The target was a toprim domain-containing protein from Peribacillus butanolivorans.

Target sequence: MLFTKGWFFYNIGKYKDGDMQQVHARFNVKFGEPKHLKFYESSIDLLSHATLNKKELKDTWLISMEGLKHNTVYNYVLKAKEQLKDTPESVSLCVDNDKAGKAFVEKLSMLEVKRKDDTSYSMQQELPTKGKDWNEQLKLTVKNREEAKKRTLQHKQLER

Starting minibinder sequence: MIIIDFDDGTRDEIEPKPDESLTPAEQFIRIAALVGQSVSRNTGKRATVEMTGPNRARITLEN

The predicted pose of the binder on its target:
């Protein structure tokens, strides 16, 4: 299985891709206004989730915490409030599906985000449904797409 | 074609190769984030990738 094919499609001249699992860059991705905030343990998890979930990204800011850093969550909720003149409509913790990630979600879900009209909501978990993290889920999705292509090609060859 | 705008007023124009593993929208998001990743790594600063259109993004740097 040529897993690395997906990575080579993103090595376009001067923007060379290293091993995506070992890149330690810090970045945020912003779609429109910060009505929805999503927080990730790493930049590669952010990238992978965004790749998988494009349809849900309108007016959404994706923020890499580079770890499990509740202060980053607080700071960006405040930034969103300053821009929107109210708290964001949702806050999602898109962390790893492991003990540390679950503990982080449990801790932060005990907090309430209070809106201008005095209603409130809890931060939500959004954990990968396949694999330990969002990058692993993307890798599995790409692998399944490639295996489906192989079965289609083999079927066509047998029809000859 | 993908357009990436930078803080200094310059831009890159990127024609991605087809990728049957990803939809065009998925591919755009991944390429824009790859550029942000590269800029962040090269400068040591946090890069913000703002999606300004369906095939266009702007990259700004934070300390």
């Amino acid at each position: 299985m040529l897993f690395t094919k997906g990575w080579f499609f993103y090595n376009i001249g001067k923007y060379k891709d290293g091993d995506m699992q070992q890149v330690h860059a810090r970045f945020n991705v912003k779609f429109g206004e910060p009505k929805h905030l999503k927080f990730y343990e790493s930049s590669i998890d952010l990238l992978s989730h965004a790749t998988l979930n494009k349809k849900e990204l309108k007016d959404t800011w994706l923020i890499s915490m580079e770890g499990l850093k509740h202060n980053t969550v607080y700071n960006y909720v405040l930034k969103a409030k300053e821009q929107l003149k109210d708290t964001p409509e949702s806050v999602s913790l898109c962390v790893d599906n492991d003990k540390a990630g679950k503990a982080f979600v449990e801790k932060l879900s005990m907090l309430e985000v209070k809106r201008k009209d005095d209603t409130s909501y809890s931060m939500q978990q959004e954990l990968p449904t396949k694999g330990k993290d969002w990058n692993e889920q993307l890798k599995l999705t790409v692998k399944n797409r490639e295996e489906a292509k192989k079965r289609t090609l083999q079927h066509k060859q047998l029809e000859r | 074609m993908i357009i990436i705008d930078f803080d200094d007023g310059t831009r890159d124009e990127i024609e991605p190769k087809p990728d049957e593993s990803l939809t065009p929208a998925e591919q755009f998001i991944r390429i824009a984030a790859l550029v942000g990743q590269s800029v962040s790594r090269n400068t040591g600063k946090r890069a913000t990738v703002e999606m300004t259109g369906p095939n266009r993004a702007r990259i700004t740097l934070e300390n």

All structures and binding effects described here were predicted by computation, and none was measured in an experiment.

## Step 1: Position 50

We began with phenylalanine in place of Glu50, on the binder's third strand, and the calculation favored it. The starting design had no reliably predicted position on the target. The variant did, with Phe50 resting against target Lys30. An aromatic ring can lie along the hydrocarbon stem of a lysine, which may have helped the strand settle. This variant became the current lead.

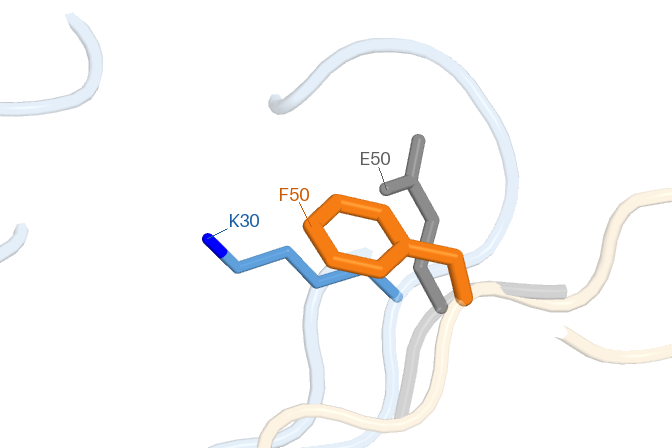
Phenylalanine (orange) in place of binder Glu50 (gray), with target Lys30 (blue). These views use one predicted model apiece and draw its polar contacts as dashes; the discussion ignores those that don't recur across predictions.

## Step 2: Position 51

One residue along, tyrosine in place of Met51 was predicted to be deleterious. The methionine had nestled against target Val29 and Phe31 while its backbone hydrogen-bonded to that of target Lys30. With tyrosine, the binder could no longer be placed reliably. Perhaps a rigid ring could not follow this hydrophobic surface as a flexible chain did. Met51 stayed.

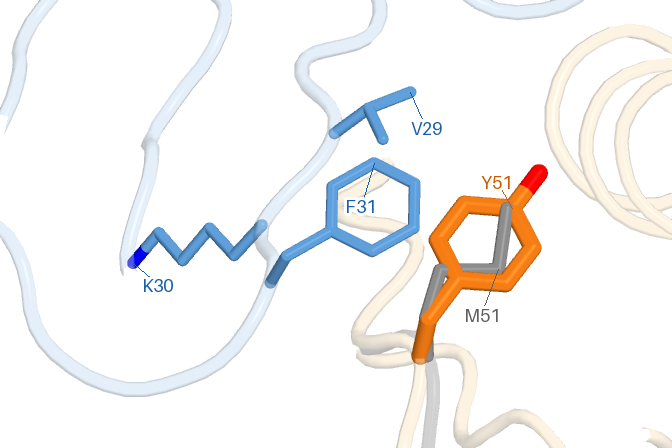
Tyrosine in place of binder Met51, with target Val29, Lys30 and Phe31.

## Step 3: Positions 22 and 35

Next came methionine in place of both Leu22, in a loop, and Val35, in the first helix, a pair the calculation disfavored. Leu22 had touched target Thr51, whereas Val35 had no consistent partner on the target. The variant's placement was uncertain, and neither substitution could be blamed individually. Both were dropped.

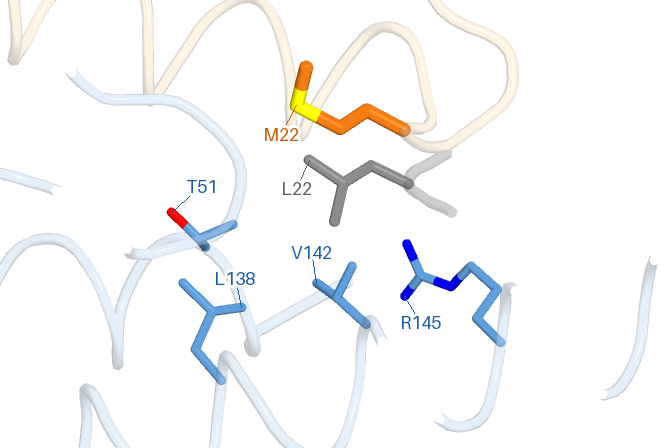
Methionine in place of binder Leu22, with target Thr51, Leu138, Val142 and Arg145.

## Step 4: Position 49

Back on the third strand, tyrosine in place of Val49 was strongly disfavored by the calculation. The valine had sat against target Val29 and made backbone hydrogen bonds with target Asn28 and Lys30, as neighboring strands do in a sheet. The variant gave no dependable complex, plausibly because a large ring left too little room for the strands to pair. Val49 was kept.

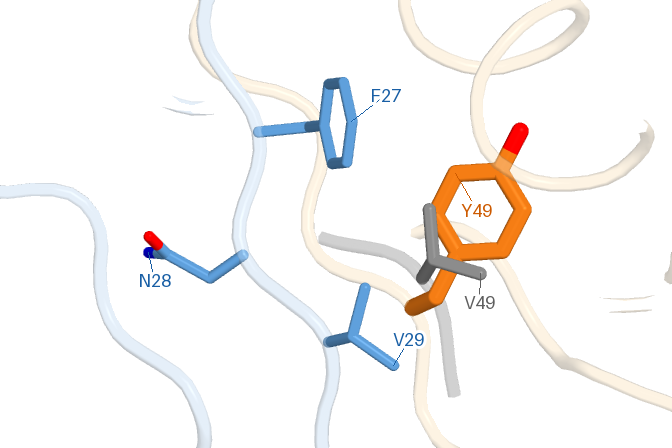
Tyrosine in place of binder Val49, with target Phe27, Asn28 and Val29.

## Step 5: Position 46

Lysine in place of Arg46, on the same strand, was predicted to be neutral. The arginine had leaned on target Arg26, bringing two positive charges close together. Lysine kept the contact without that close approach of charges, but it is still positive, so any relief may have been small. The current lead retained arginine.

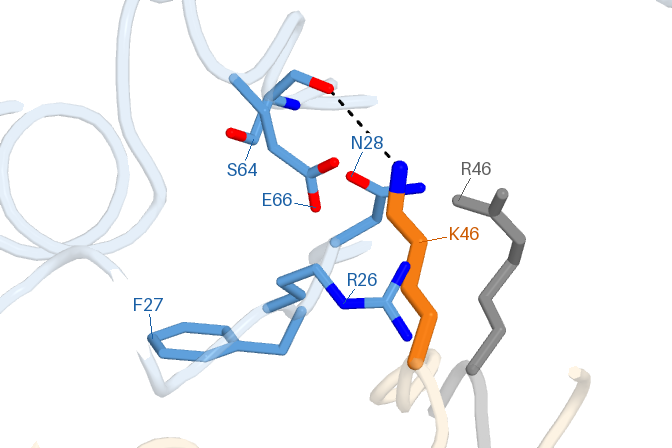
Lysine in place of binder Arg46, with target residues including Arg26, Phe27 and Asn28.

## Step 6: Position 40

In the first helix, proline in place of Ser40 was predicted to be deleterious, though with some doubt. Serine had touched target Ala25 and hydrogen-bonded to the backbone of target Arg26. Proline lacks the hydroxyl and tends to disrupt helices, and either could explain why the variant found no clear position on the target. It was set aside.

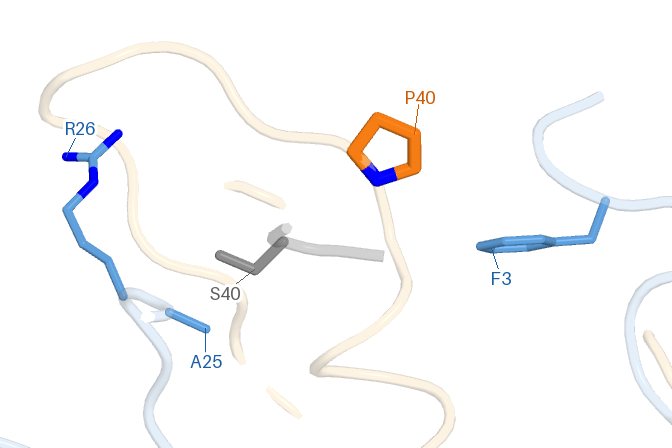
Proline in place of binder Ser40, overlaid on the earlier design's pose, with target Phe3, Ala25 and Arg26.

## Step 7: Positions 33 and 37

Two helix substitutions then came together, isoleucine in place of Ala33 and methionine in place of Gln37, and the calculation strongly favored them. Alanine had reached target Phe27 and Leu47; isoleucine added Val29 and Leu46. Glutamine had touched target Phe27; methionine extended to Ser43, Ile44 and Leu47 as well.

The binder also shifted. Its Ser38 met target Trp7, its Ala47 met target Phe27, and its Thr48 hydrogen-bonded to target Asn28, while its Ser40 and Gly44 lost hydrogen bonds to target Arg26. Fuller coverage of a hydrophobic patch was the likely benefit, although this step could not divide the credit. Both substitutions joined Phe50 in the current lead.

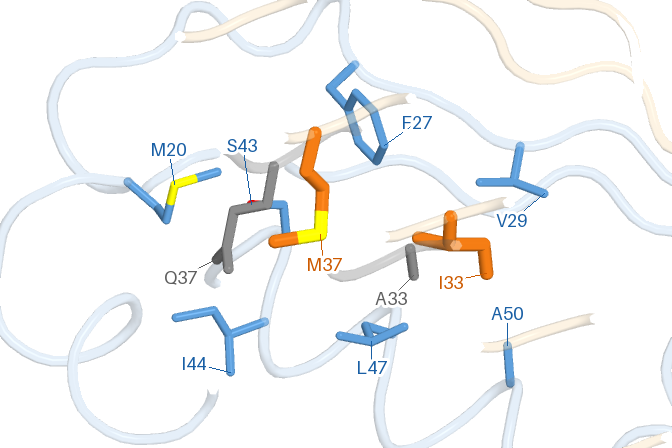
Isoleucine and methionine in place of binder Ala33 and Gln37, with target residues including Phe27, Val29, Ser43, Ile44 and Leu47.

## Step 8: Position 47

Serine in place of Ala47, on the third strand, was predicted to be strongly deleterious. It kept the backbone pairing with target Asn28 and added one with target Arg26, but lost alanine's contact with target Phe27. Elsewhere, binder Arg30 gained a salt bridge to target Asp17, and binder Ser40 regained its hydrogen bond. These polar gains apparently could not offset putting a hydroxyl where a methyl group had met an aromatic ring. Alanine remained.

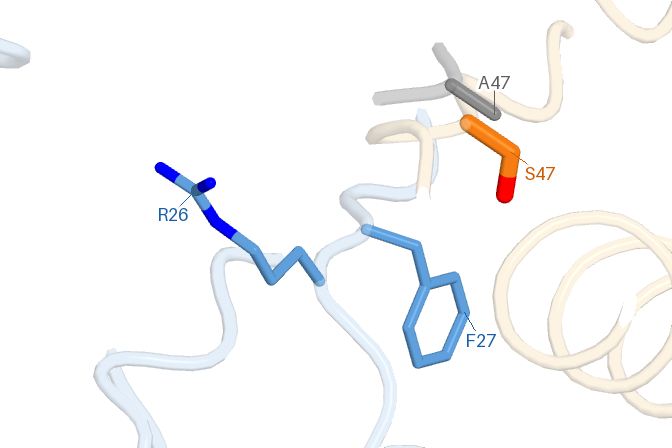
Serine in place of binder Ala47, with target Arg26 and Phe27.

## Step 9: Position 33

Returning to the helix, we come to arginine in place of Ile33, which the calculation strongly disfavored. Isoleucine had been surrounded by target Phe27, Val29, Leu46 and Leu47, and with arginine no trustworthy arrangement emerged. Burying a long, charged side chain among those nonpolar residues was presumably too costly. The current lead was unchanged.

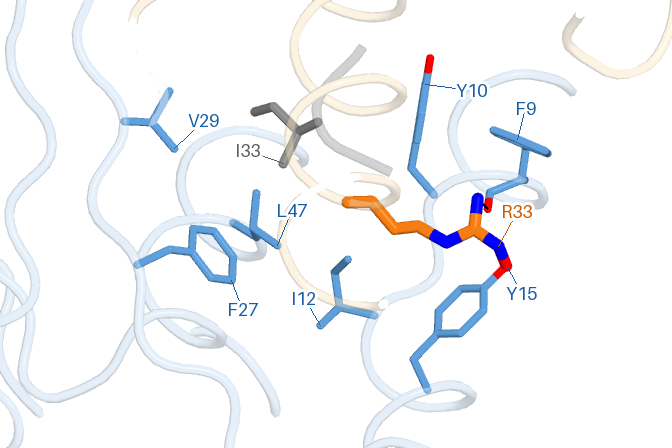
Arginine in place of binder Ile33, with target residues including Phe27, Val29 and Leu47.

## Step 10: Positions 29 and 33

Phenylalanine in place of Ile29 and leucine in place of Ile33, a helical turn apart, were together predicted to be strongly deleterious. Binder position 29 kept target Phe31 and Ala50 but lost Lys54. Position 33 kept target Val29 and Leu47 but traded Phe27 and Leu46 for Phe9.

The binder moved, bringing its Asp12 to target Lys14 and Tyr15, while its Glu20 and Ser21 lost their contacts with target Val142, Arg145 and Lys149. Both new residues were hydrophobic, so shape seemed the likelier problem, though their effects could not be separated here. Neither was kept.

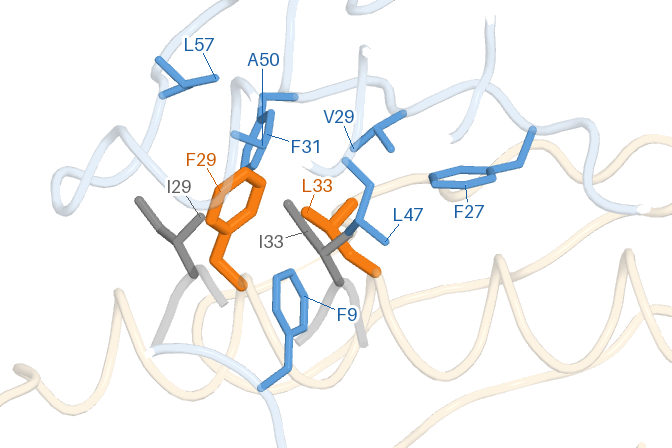
Phenylalanine and leucine in place of binder Ile29 and Ile33, with target residues including Phe9, Phe27, Val29, Phe31, Leu47 and Ala50.

## Step 11: Position 33

On its own, leucine in place of Ile33 was strongly disfavored by the calculation. It still met target Phe27, Val29 and Leu47, but missed Leu46. As the binder shifted, its Arg30 stopped resting on target Thr51, its Ala47 left target Phe27, and its Thr48 lost the hydrogen bond to target Asn28. Binder Gly44 did regain its bond to target Arg26. Leucine and isoleucine differ only in where they branch, so this site appeared very sensitive to shape. Isoleucine stayed.

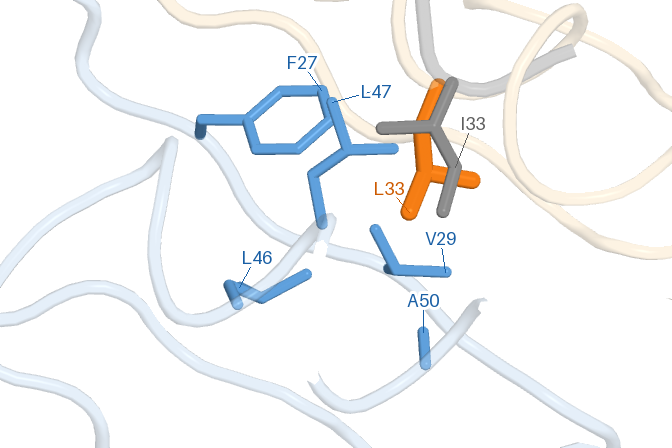
Leucine in place of binder Ile33, with target Phe27, Val29, Leu46, Leu47 and Ala50.

## Step 12: Position 31

With lysine in place of Ile31, also in the helix, the predicted effect was neutral. Isoleucine had touched target Phe8, whereas lysine found no lasting partner. The binder shifted, and its Ser38 left target Trp7. That suggested these two aromatic contacts contributed little. The substitution was not carried forward.

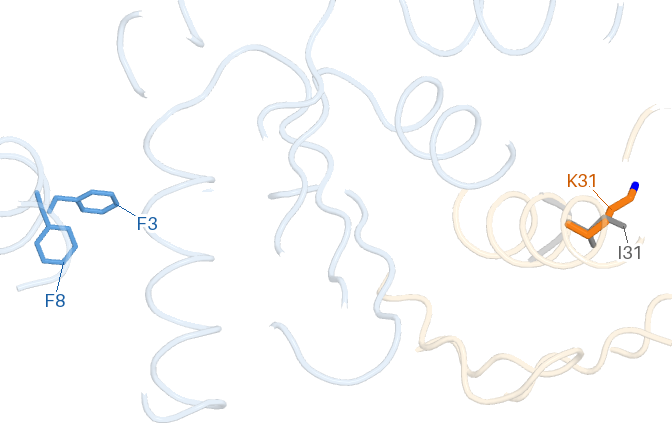
Lysine in place of binder Ile31, with target Phe3 and Phe8.

## Step 13: Position 50

Tyrosine in place of Phe50, on the third strand, was neither favored nor disfavored by the calculation. Either ring lay against target Lys30, so the added hydroxyl seemed to offer nothing. The contact between binder Ser38 and target Trp7 again disappeared without evident cost. The current lead kept phenylalanine.

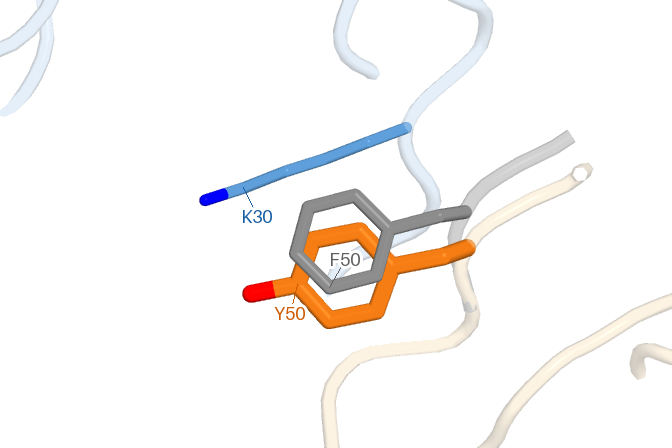
Tyrosine in place of binder Phe50, with target Lys30.

## Step 14: Position 25

Near the start of the helix, tryptophan in place of Ala25 was predicted to be strongly deleterious. Alanine had sat against target Lys54; tryptophan instead reached target Phe31 and hydrogen-bonded to the backbone of target Asn53. Binder Ser40 regained its hydrogen bond, but binder Ile29 lost target Lys54, and binder Ser21 lost target Val142 and Glu146. The bulky ring may have made its own contacts at its neighbors' expense. Alanine was retained.

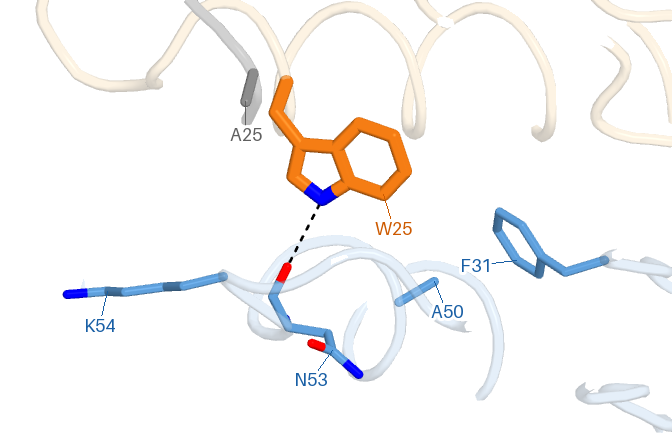
Tryptophan in place of binder Ala25, with target Phe31, Ala50, Asn53 and Lys54.

## Step 15: Positions 31 and 46

This step combined valine in place of Ile31, in the helix, with isoleucine in place of Arg46, on the strand, and the calculation disfavored it. Valine lost target Phe8, while Ile46 still touched target Arg26, now without charge repulsion. The binder shifted, and its Arg30 and Ser38 no longer rested on target Thr51 and Trp7, respectively. Since losing Phe8 and Trp7 had been tolerated earlier, the contacts gave no clear explanation. Both substitutions were discarded.

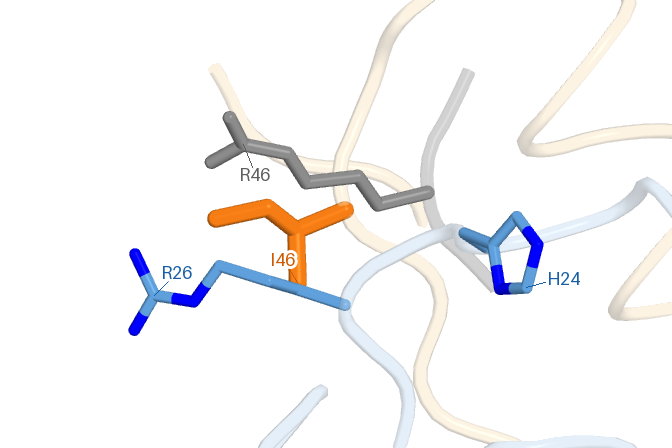
Isoleucine in place of binder Arg46, with target His24 and Arg26.

## Step 16: Position 22

In the loop before the helix, tyrosine in place of Leu22 was predicted to be beneficial. Leucine had touched only target Thr51, while tyrosine also reached Leu138 and Val142, bridging two helical regions of the target. That broader contact apparently outweighed binder Ser21 leaving target Val142 and binder Ser38 leaving target Trp7. This variant became the current lead.

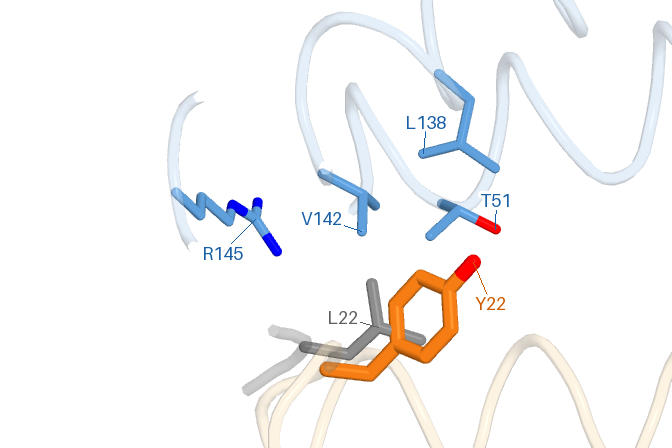
Tyrosine in place of binder Leu22, with target Thr51, Leu138, Val142 and Arg145.

## Step 17: Position 33

Glutamate in place of Ile33, in the helix, was strongly disfavored by the calculation. It stayed beside target Phe27, Val29 and Leu47 but lost Leu46. Binder Ala47 also left target Phe27, and binder Arg30 lost its hydrogen bond to target Thr51. Binder Glu20 exchanged its backbone hydrogen bond to target Lys149 for a salt bridge, and binder Ser40 regained its bond, but these probably could not repay burying a carboxylate in nonpolar surroundings. Ile33 was kept.

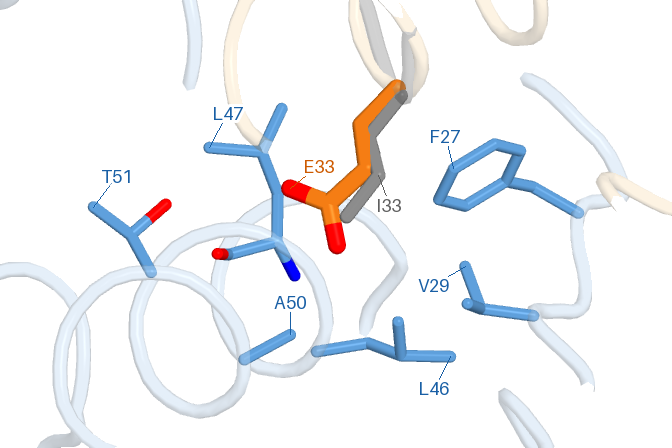
Glutamate in place of binder Ile33, with the old binder overlaid on the new pose and target Phe27, Val29, Leu46, Leu47, Ala50 and Thr51 drawn.

## What the predictions favored

The best design overall carried Tyr22, Ile33, Met37 and Phe50, and the calculation strongly favored it over the start.

Final sequence: MIIIDFDDGTRDEIEPKPDESYTPAEQFIRIAILVGMSVSRNTGKRATVFMTGPNRARITLEN

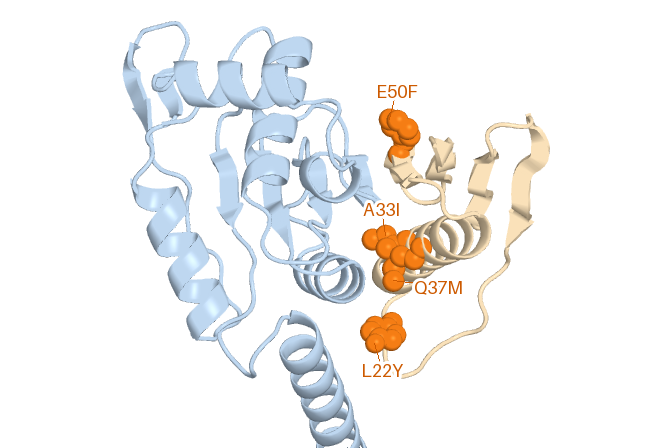
The final complex, with the target in pale blue, the binder in pale orange and side chains that differ from the start as orange spheres.

So what did this target want? First, the predictions favored a binder strand paired with the backbone of target Arg26, Asn28 and Lys30. Along that strand they preferred small, nonpolar Ala47, compact Val49, flexible Met51, and phenylalanine or tyrosine at position 50 against target Lys30. Binder position 46 accepted arginine or lysine.

Second, they favored a hydrophobic helix face over target Phe27, Val29, Ile44, Leu46 and Leu47, supplied chiefly by binder Ile33 and Met37. Of the residues tried at position 33, only isoleucine reached target Leu46. Nearby, small Ala25 and aliphatic Ile29 of the binder met target Lys54. Third, they favored tyrosine at binder position 22, spanning target Thr51, Leu138 and Val142.

On the binder, the predictions argued against charge or altered branching at position 33, a hydroxyl at 47, large rings at 25, 49 and 51, and probably proline at 40. New hydrogen bonds and salt bridges did not rescue predicted binding when the close nonpolar fit was disturbed.